Nanobody variants against a methyltransferase-like protein

The target is a methylated-DNA-protein-cysteine methyltransferase-like protein from Gammaproteobacteria, possibly one domain of it.

Target sequence: MTATFNDQVYSILSQIPAGSVTSYGEIAKLAGYPSHARQVARVLKNLPKDTKLPWHRVLNSRHHIALPIDSPSGQQQRQRLLDEGAQIVGVRVSFPSSSSRLS

Starting nanobody (VHH): EVQLVESGGGLVKPGGSLRLSCAASGFTLKYFSMAWFRQAPGKEREFVSAISTKGSTEYADSVKGRFTISRDNAKNSLYLQMNSLRAEDTAVYYCAAHHGGIEFLRGREGLVWGQGTLVTVSS

Computed backbone of the complex, before any changes:
């Protein structure tokens, strides 16, 4: 029924600035359904390939890339974060001189 | 709240010009493909024009050469410049957005819609 949840996810994604990250759980909370982190992940997985929404700025609550390291999407996320100034050790993402926001 | 709000509609004589605006709130427009649709009384809503995130444009045959779609991402807004207006252009004009490519606008699946602005072309 709820194109509204998906629309809220897209809205929240569109407002994450470069050099910032958030989590699946934080997006779910902001969309009004705090228990729906897995639904957020599903929405991101189903994004069109040509989307410009900054899905790469979404991590799990530990500041980790949740996508498999060897997957095409995981490598793309890694590269986009690096291009935005992230430091990445394994799957852990940080930004120099700034703090990542998680809820 | 996610909203698209159209403005700039009104009454204009045939051959005249009008510029429509669509302001987005609750999301950052630069990540979305955008379109204008229109609906005349008693008719189905029809595609008018679209613009991709990269600025590529498409137009319905009936408006090519007369209408120009544009976007201003800094103002979070979409525009439609309408020149050489005809009686057949009379309709409510709707702004629409999609987080994917222009093909999703033509398919009309999962669009965010505005409320519409009335354009009347009459002598």
């Amino acid at each position: 029924m709820t194109a509204t949840f998906n629309d809220q996810v897209y809205s929240i994604l569109s407002q994450i600035p470069a050099g910032s990250v958030t989590s699946y759980g934080e997006i779910a909370k902001l969309a009004g359904y705090p228990s729906h982190a897995r639904q957020v992940a599903r929405v991101l997985k189903n994004l069109p390939k040509d989307t410009k929404l900054p899905w790469h700025r979404v991590l799990n609550s530990r500041h980790h890339i949740a996508l498999p390291i060897d997957s095409p999407s995981g490598q793309q996320q890694r590269q986009r974060l690096l291009d935005e100034g992230a430091q990445i050790v394994g799957v852990r993402v940080s930004f120099p001189s700034s703090s990542s926001r998680l809820s | 709240e996610v909203q698209l709000v159209e403005s700039g509609g009104g009454l204009v004589k045939p051959g005249g010009s009008l510029r429509l605006s669509c302001a987005a709130s609750g999301f950052t427009l630069k990540y979305f493909s955008m379109a204008w649709f229109r609906q005349a009384p008693g008719k189905e809503r029809e595609f008018v024009s679209a613009i991709s995130t990269k600025g590529s444009t498409e137009y319905a045959d009936s408006v090519k050469g007369r209408f120009t779609i544009s976007r201003d991402n800094a103002k979070n807004s979409l525009y439609l410049q309408m020149n050489s207006l005809r009686a057949e252009d009379t309709a409510v004009y709707y702004c629409a957005a999609h987080h994917g490519g222009i093909e999703f606008l033509r398919g009309r699946e999962g669009l965010v819609w505005g409320q519409g602005t009335l354009v009347t072309v009459s002598s």

Numbering runs sequentially along each chain, without an antibody scheme. The target site joins helical residues D7, Y10, S11, S14 and Q15 with loop residues I16, L47, P48, D50, T51, K52, L53, P54 and R57. The binder's CDR1 lies across target S11, S14 and L53, its CDR2 approaches target K52, and its CDR3 covers target Y10, P48 and D50.

All structures and binding changes here are computed predictions, not laboratory observations. Each variant is made from and compared with the working design, the best so far.

1. What does T28N do in CDR1? Result: it comes out ahead in the prediction and becomes the working design. Threonine and asparagine both rest against target S14 and hydrogen-bond to it through their backbone. Threonine's additional bond to the S14 backbone disappears, so the contacts do not explain the gain.

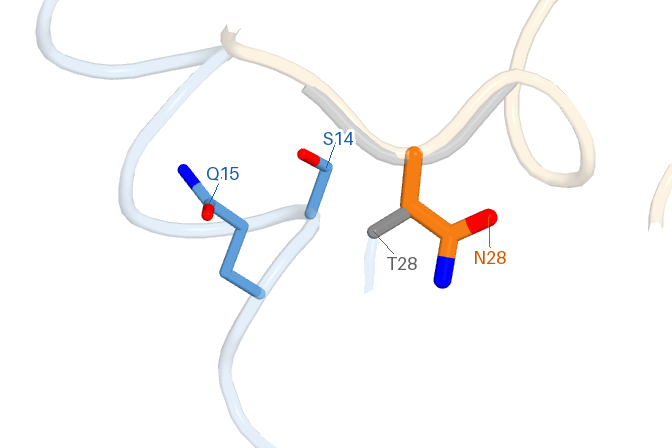
T28N beside target S14 and Q15, with the old side chain gray, the new one orange and target residues blue. Each close-up shows one of several predicted models, with close polar atoms joined by dashes; the text follows the consensus of the predictions, so the two can differ.

2. What if N28T/F104Y pairs the original threonine with a CDR3 tyrosine? Result: a predicted loss, so N28 stays. Threonine regains its bond to the backbone of target S14, while either ring at binder position 104 meets target P48. Given the first variant, the return to threonine is the likelier cause.

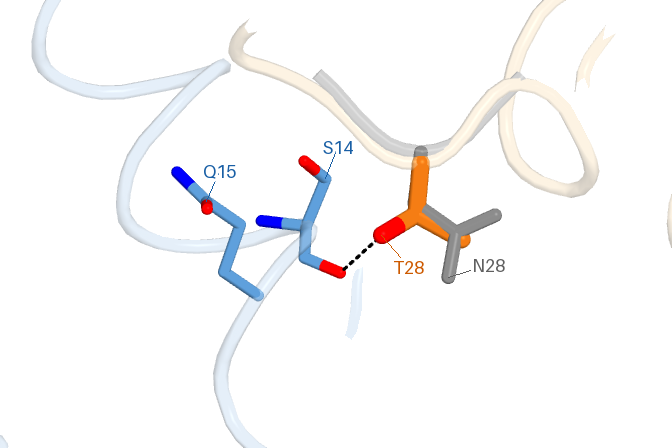
N28T next to target S14 and Q15.

3. How much does one methyl group matter in G110A, within CDR3? Result: the variant ranks far lower. Binder G110 has no consistent contact with the target, yet with alanine the nanobody cannot be placed reliably. Glycine may permit a backbone shape that the loop needs.

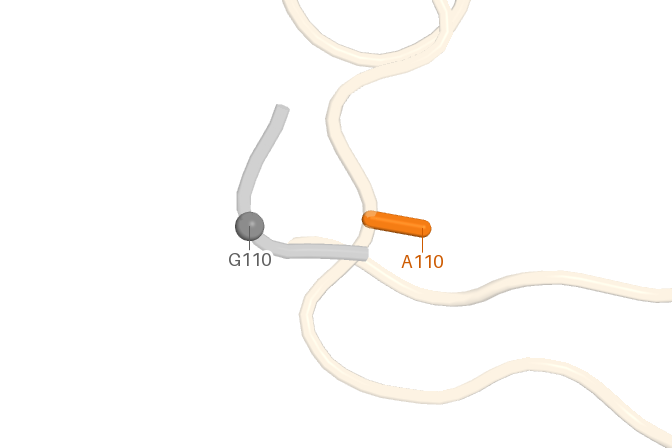
G110A overlaid on the earlier design's pose, with no target residue near enough to draw.

4. Does L111F, the next position in CDR3, change the ranking? Result: computed binding is about level, and leucine stays. Leucine only grazes target M1, whereas phenylalanine lies against target D7 and Y10. Binder W113 meanwhile loses its contact with M1, perhaps offsetting what the ring adds.

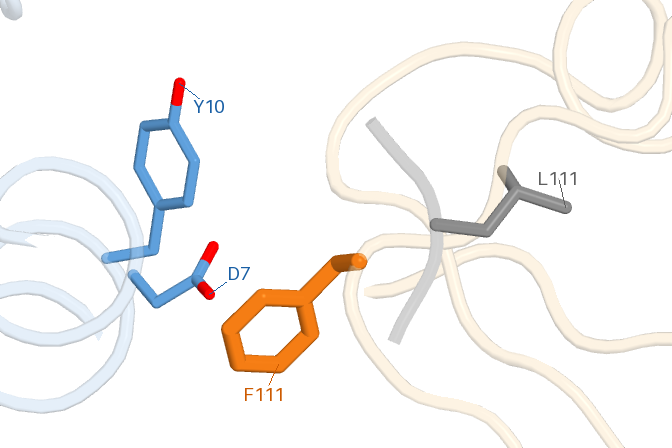
L111F with target D7 and Y10.

5. Where does T53E/G101N, spanning CDR2 and CDR3, land? Result: far behind in the prediction. Binder T53 touches target K52, and the backbone of binder G101 hydrogen-bonds to target D50; the variant has no dependable bound structure. Glutamate might seem suited to a nearby lysine, but its effect cannot be separated from that of replacing glycine.

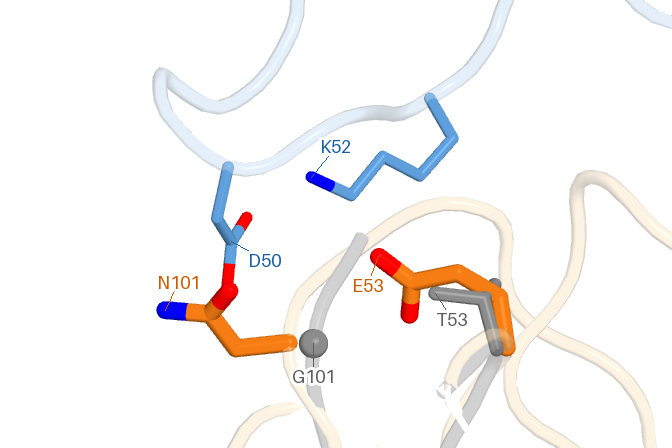
T53E/G101N superimposed on the earlier pose, near target D50 and K52.

6. What happens with K54D/L111F, also in CDR2 and CDR3? Result: computed binding goes up, and both substitutions enter the working design. Binder K54 sits near target K52, positive against positive; aspartate removes that pairing without making a lasting contact itself. Binder F111 meets target D7 and Y10, binder Y31 gains a hydrogen bond to target R57, and binder W113 leaves target M1. Since L111F alone is neutral, relief of repulsion probably explains the gain.

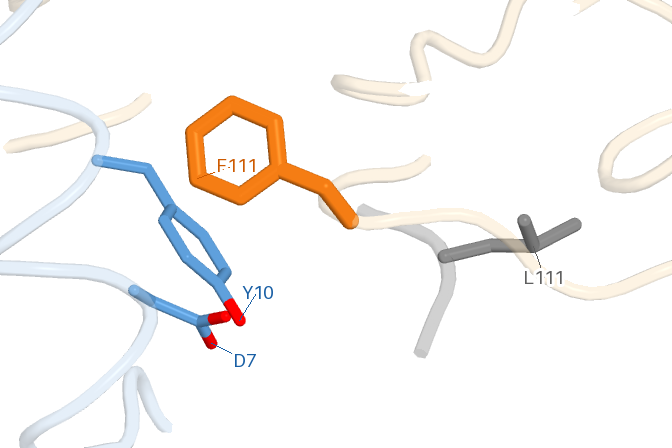
The L111F substitution beside target D7 and Y10.

7. How does N28V/G101R fare, in CDR1 and CDR3? Result: a large predicted loss. Binder N28 and G101 make backbone hydrogen bonds to target S14 and D50 respectively, and the variant's position is too uncertain to trace either bond. Arginine could in principle pair with D50, but a side chain here may disturb the loop. Valine could also contribute.

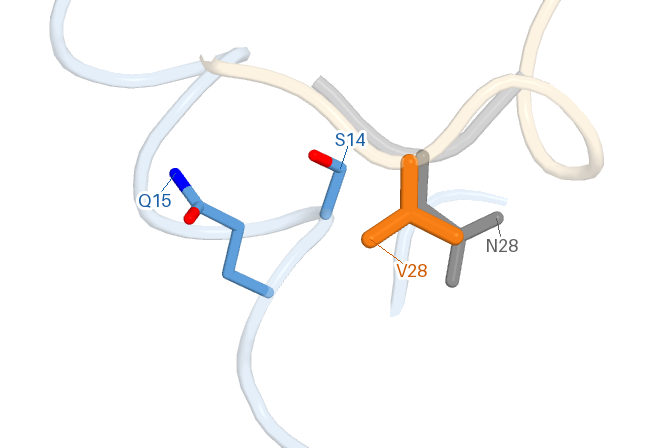
N28V alongside target S14 and Q15.

8. What follows when F27Q/Y31K makes two CDR1 side chains more polar? Result: computed binding goes down sharply. Binder F27 contacts target S11, while binder Y31 nestles among target S14, K52, L53 and P54 and bonds to R57. No convincing complex emerges afterward. Flexible chains may be poor replacements for these broad rings, though neither substitution is isolated.

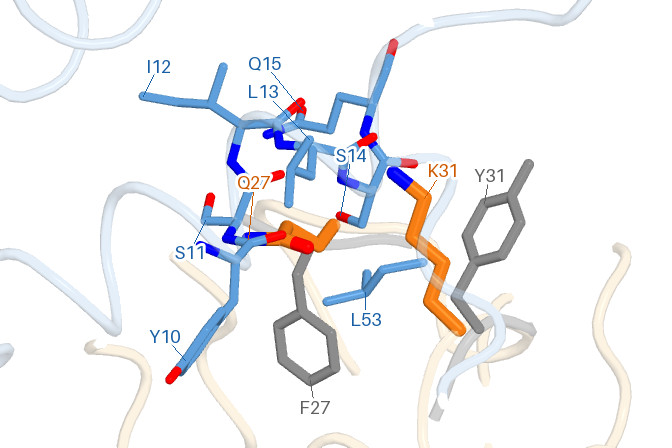
F27Q/Y31K laid over the earlier pose, with target residues including S11, S14 and L53.

9. And N28Y/Y31Q, which puts CDR1's tyrosine at a different position? Result: it ranks much lower. Both original residues touch target S14, with binder Y31 also reaching the target loop around L53. The variant cannot be docked with confidence, suggesting that a ring at 28 does not stand in for one at 31.

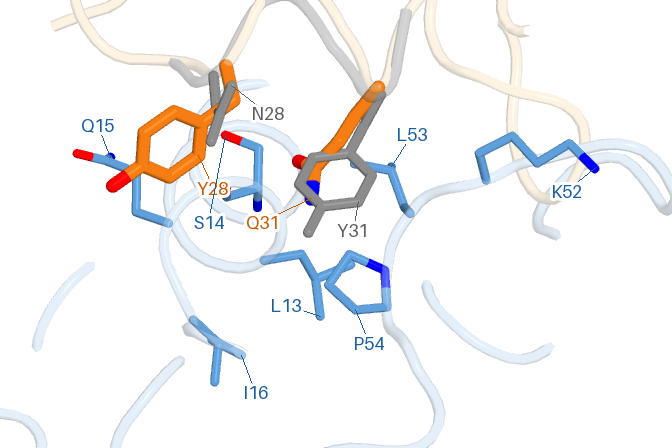
N28Y/Y31Q on the earlier pose, with target residues including S14, Q15, L53 and P54.

10. Suppose both CDR1 positions stay aromatic, as in F27Y/Y31W? Result: this comes out far behind in the prediction. The original rings cover target S11, S14 and K52 through P54, but the larger pair yields no trustworthy arrangement. Aromatic character alone appears insufficient for at least one of these positions.

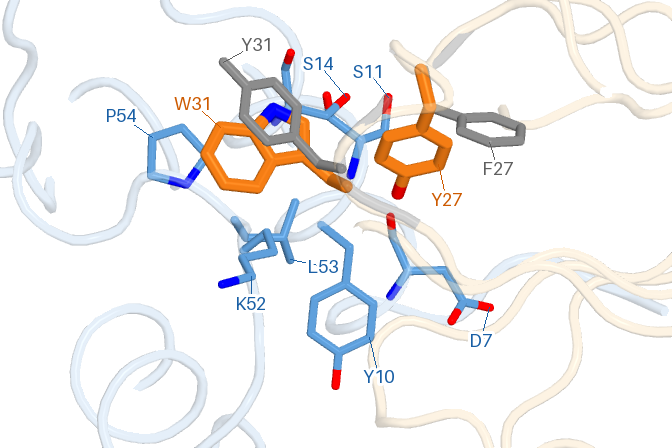
F27Y/Y31W overlaid on the earlier pose, with target residues including Y10, S11, S14 and L53.

11. What about Y31H/F111Y, changing rings in CDR1 and CDR3? Result: a steep predicted loss. The contacts of binder Y31 around target L53, and of binder F111 with target D7 and Y10, give way to an unresolved interface. Histidine offers less surface and reach, while tyrosine adds a hydroxyl to accommodate; either could matter.

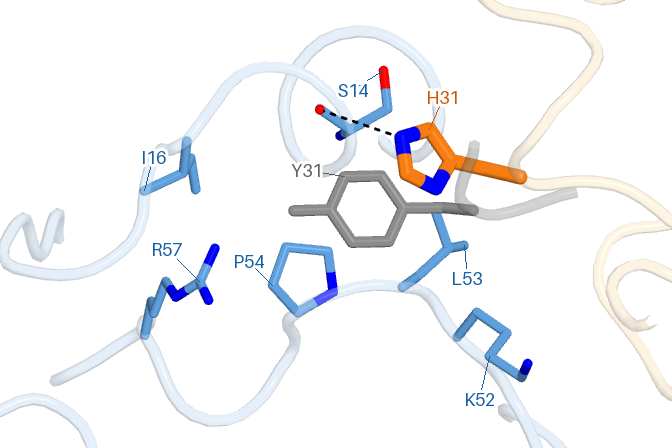
Y31H among target S14, I16, K52, L53, P54 and R57.

12. How does CDR3 respond to H99P/F104Y? Result: the ranking barely moves, and neither substitution is kept. Proline preserves histidine's contacts with target Y10, P48 and L53 and its backbone bond to T51, and binder Y104 still meets P48. Hydrogen bonds from binder H99 to target Y10 and from binder Y31 to target R57 vanish, suggesting that close fit matters more here than those bonds.

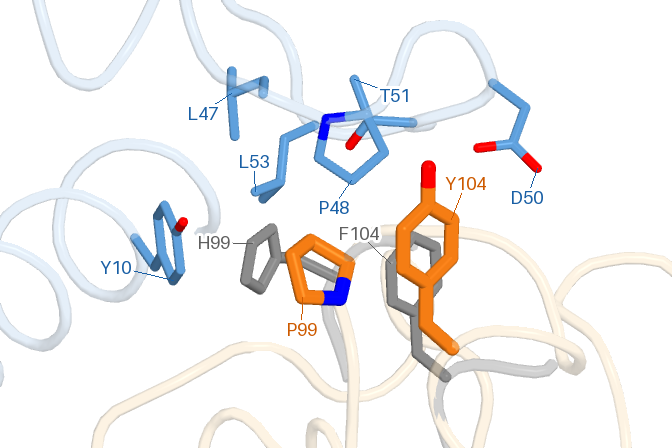
H99P/F104Y with target Y10, L47, P48, D50, T51 and L53.

13. Which way does N28H/T53D, in CDR1 and CDR2, move the prediction? Result: computed binding drops a long way. Binder N28 sits against target S14 and binder T53 against target K52, but their replacements cannot be located reliably. An acid at 53 again accompanies a large loss, and again a second substitution clouds the cause.

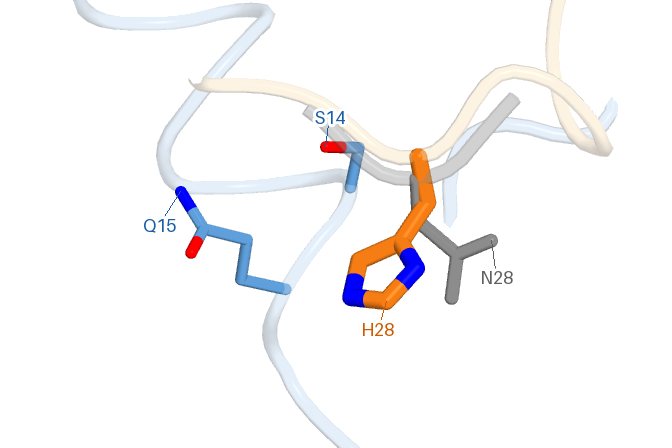
N28H near target S14 and Q15.

14. What does Y31W do by itself in CDR1? Result: it ranks far below the working design. Tyrosine fits between target S14 and the loop from K52 to P54, bonding to R57; with tryptophan, no clear binding mode remains. This isolates binder position 31, where the site seems sensitive to the ring's size and shape.

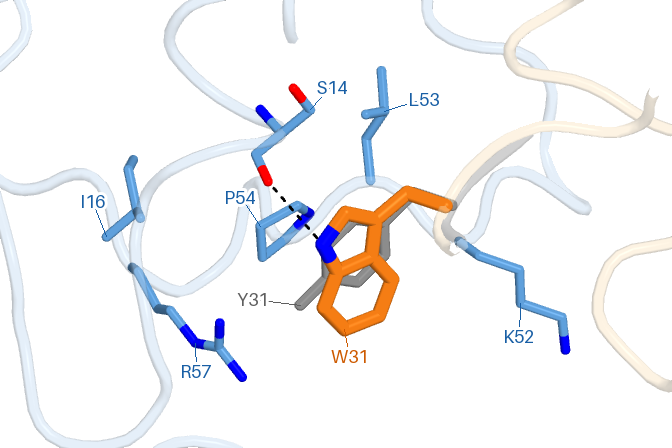
Y31W surrounded by target S14, I16, K52, L53, P54 and R57.

15. How does F32E/F111M, in CDR1 and CDR3, compare? Result: a large predicted loss. Binder F32 leans on target S14 and L53, and binder F111 on target D7 and Y10; the variant's placement is uncertain. Burying a charge beside leucine is plausibly costly, although methionine's share is unknown.

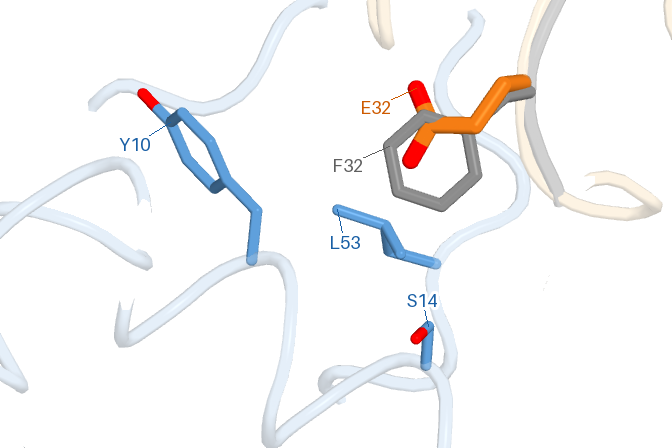
F32E superimposed on the earlier pose, beside target Y10, S14 and L53.

16. What comes of E103R/F104Y in CDR3? Result: a predicted gain, and both substitutions join the working design. Glutamate holds a negative charge near target D50, whereas arginine forms a salt bridge with it. Tyrosine keeps phenylalanine's contact with target P48. Turning repulsion into attraction is the natural explanation, though E103R is not tested alone.

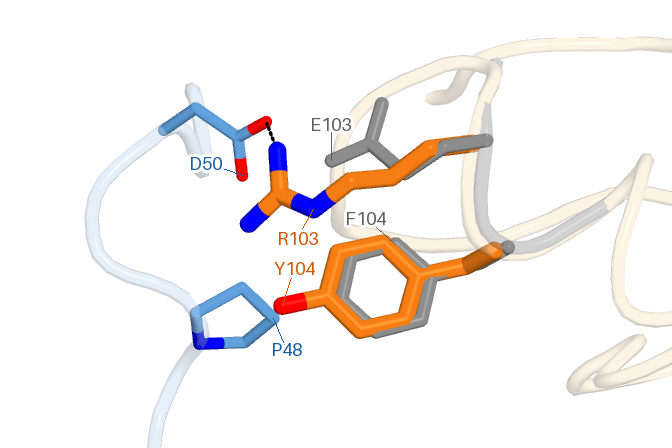
E103R/F104Y facing target P48 and D50.

17. Where does G26N/Y31I, within CDR1, rank? Result: far lower than the working design. The backbone of binder G26 bonds to target S11, and binder Y31 spans target S14 and K52 through P54. The variant gives no credible complex. Branched isoleucine may fit poorly in place of a flat ring, or the loop may need its glycine.

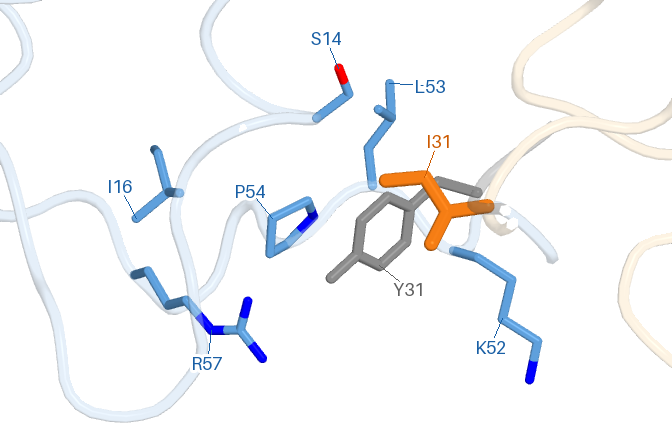
Y31I with target S14, I16, K52, L53, P54 and R57.

18. What is the effect of Y104D in CDR3? Result: computed binding falls steeply, so tyrosine stays. A ring against target P48 becomes a negative charge near target D50, and binder R103 loses its salt bridge. Binder W113 gains contact with target M1, apparently too little to offset the repulsion and lost interactions.

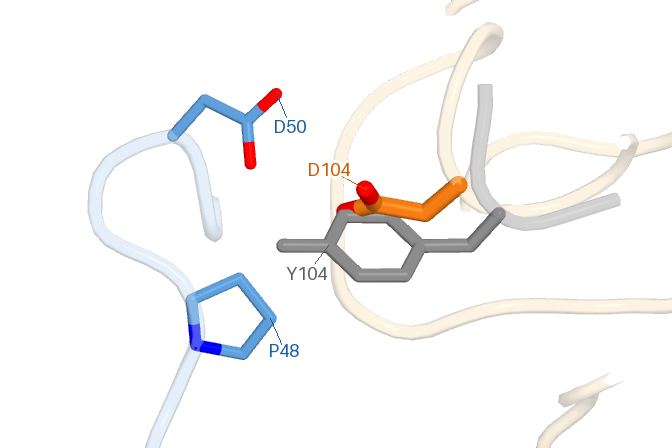
Y104D beside target P48 and D50.

The best design overall is variant 16, carrying T28N/K54D/E103R/F104Y/L111F. It ranks far higher than the start, and its interface is predicted with moderate confidence.

Final sequence: EVQLVESGGGLVKPGGSLRLSCAASGFNLKYFSMAWFRQAPGKEREFVSAISTDGSTEYADSVKGRFTISRDNAKNSLYLQMNSLRAEDTAVYYCAAHHGGIRYLRGREGFVWGQGTLVTVSS

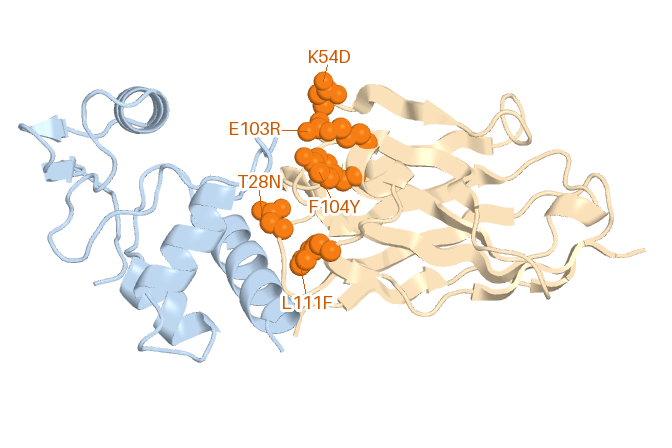
The whole final complex, with the target pale blue, the binder pale orange and side chains that differ from the start as orange spheres.

What, then, does this target want? The predictions favor aromatic surfaces with compatible charges beside them. In CDR1, that means tyrosine at 31 against target S14 and K52 through P54, with binder F27 and F32 nearby. Asparagine ranks above threonine at 28, for reasons the contacts leave open. In CDR3, binder position 99 covers target Y10, P48 and L53, apparently with either histidine or proline, and position 104 suits phenylalanine or tyrosine against P48. Binder F111 reaches target D7 and Y10, though alone it brings no predicted gain.

For charge, the predictions favor arginine at binder 103 opposite target D50, and aspartate over lysine at binder 54 near target K52. They argue against tryptophan at 31, aspartate at 104 and alanine at 110 in the binder. On the less direct evidence of paired substitutions, they also discourage other replacements of Y31, acids at 32 or 53, and giving up the glycines at 26 and 101.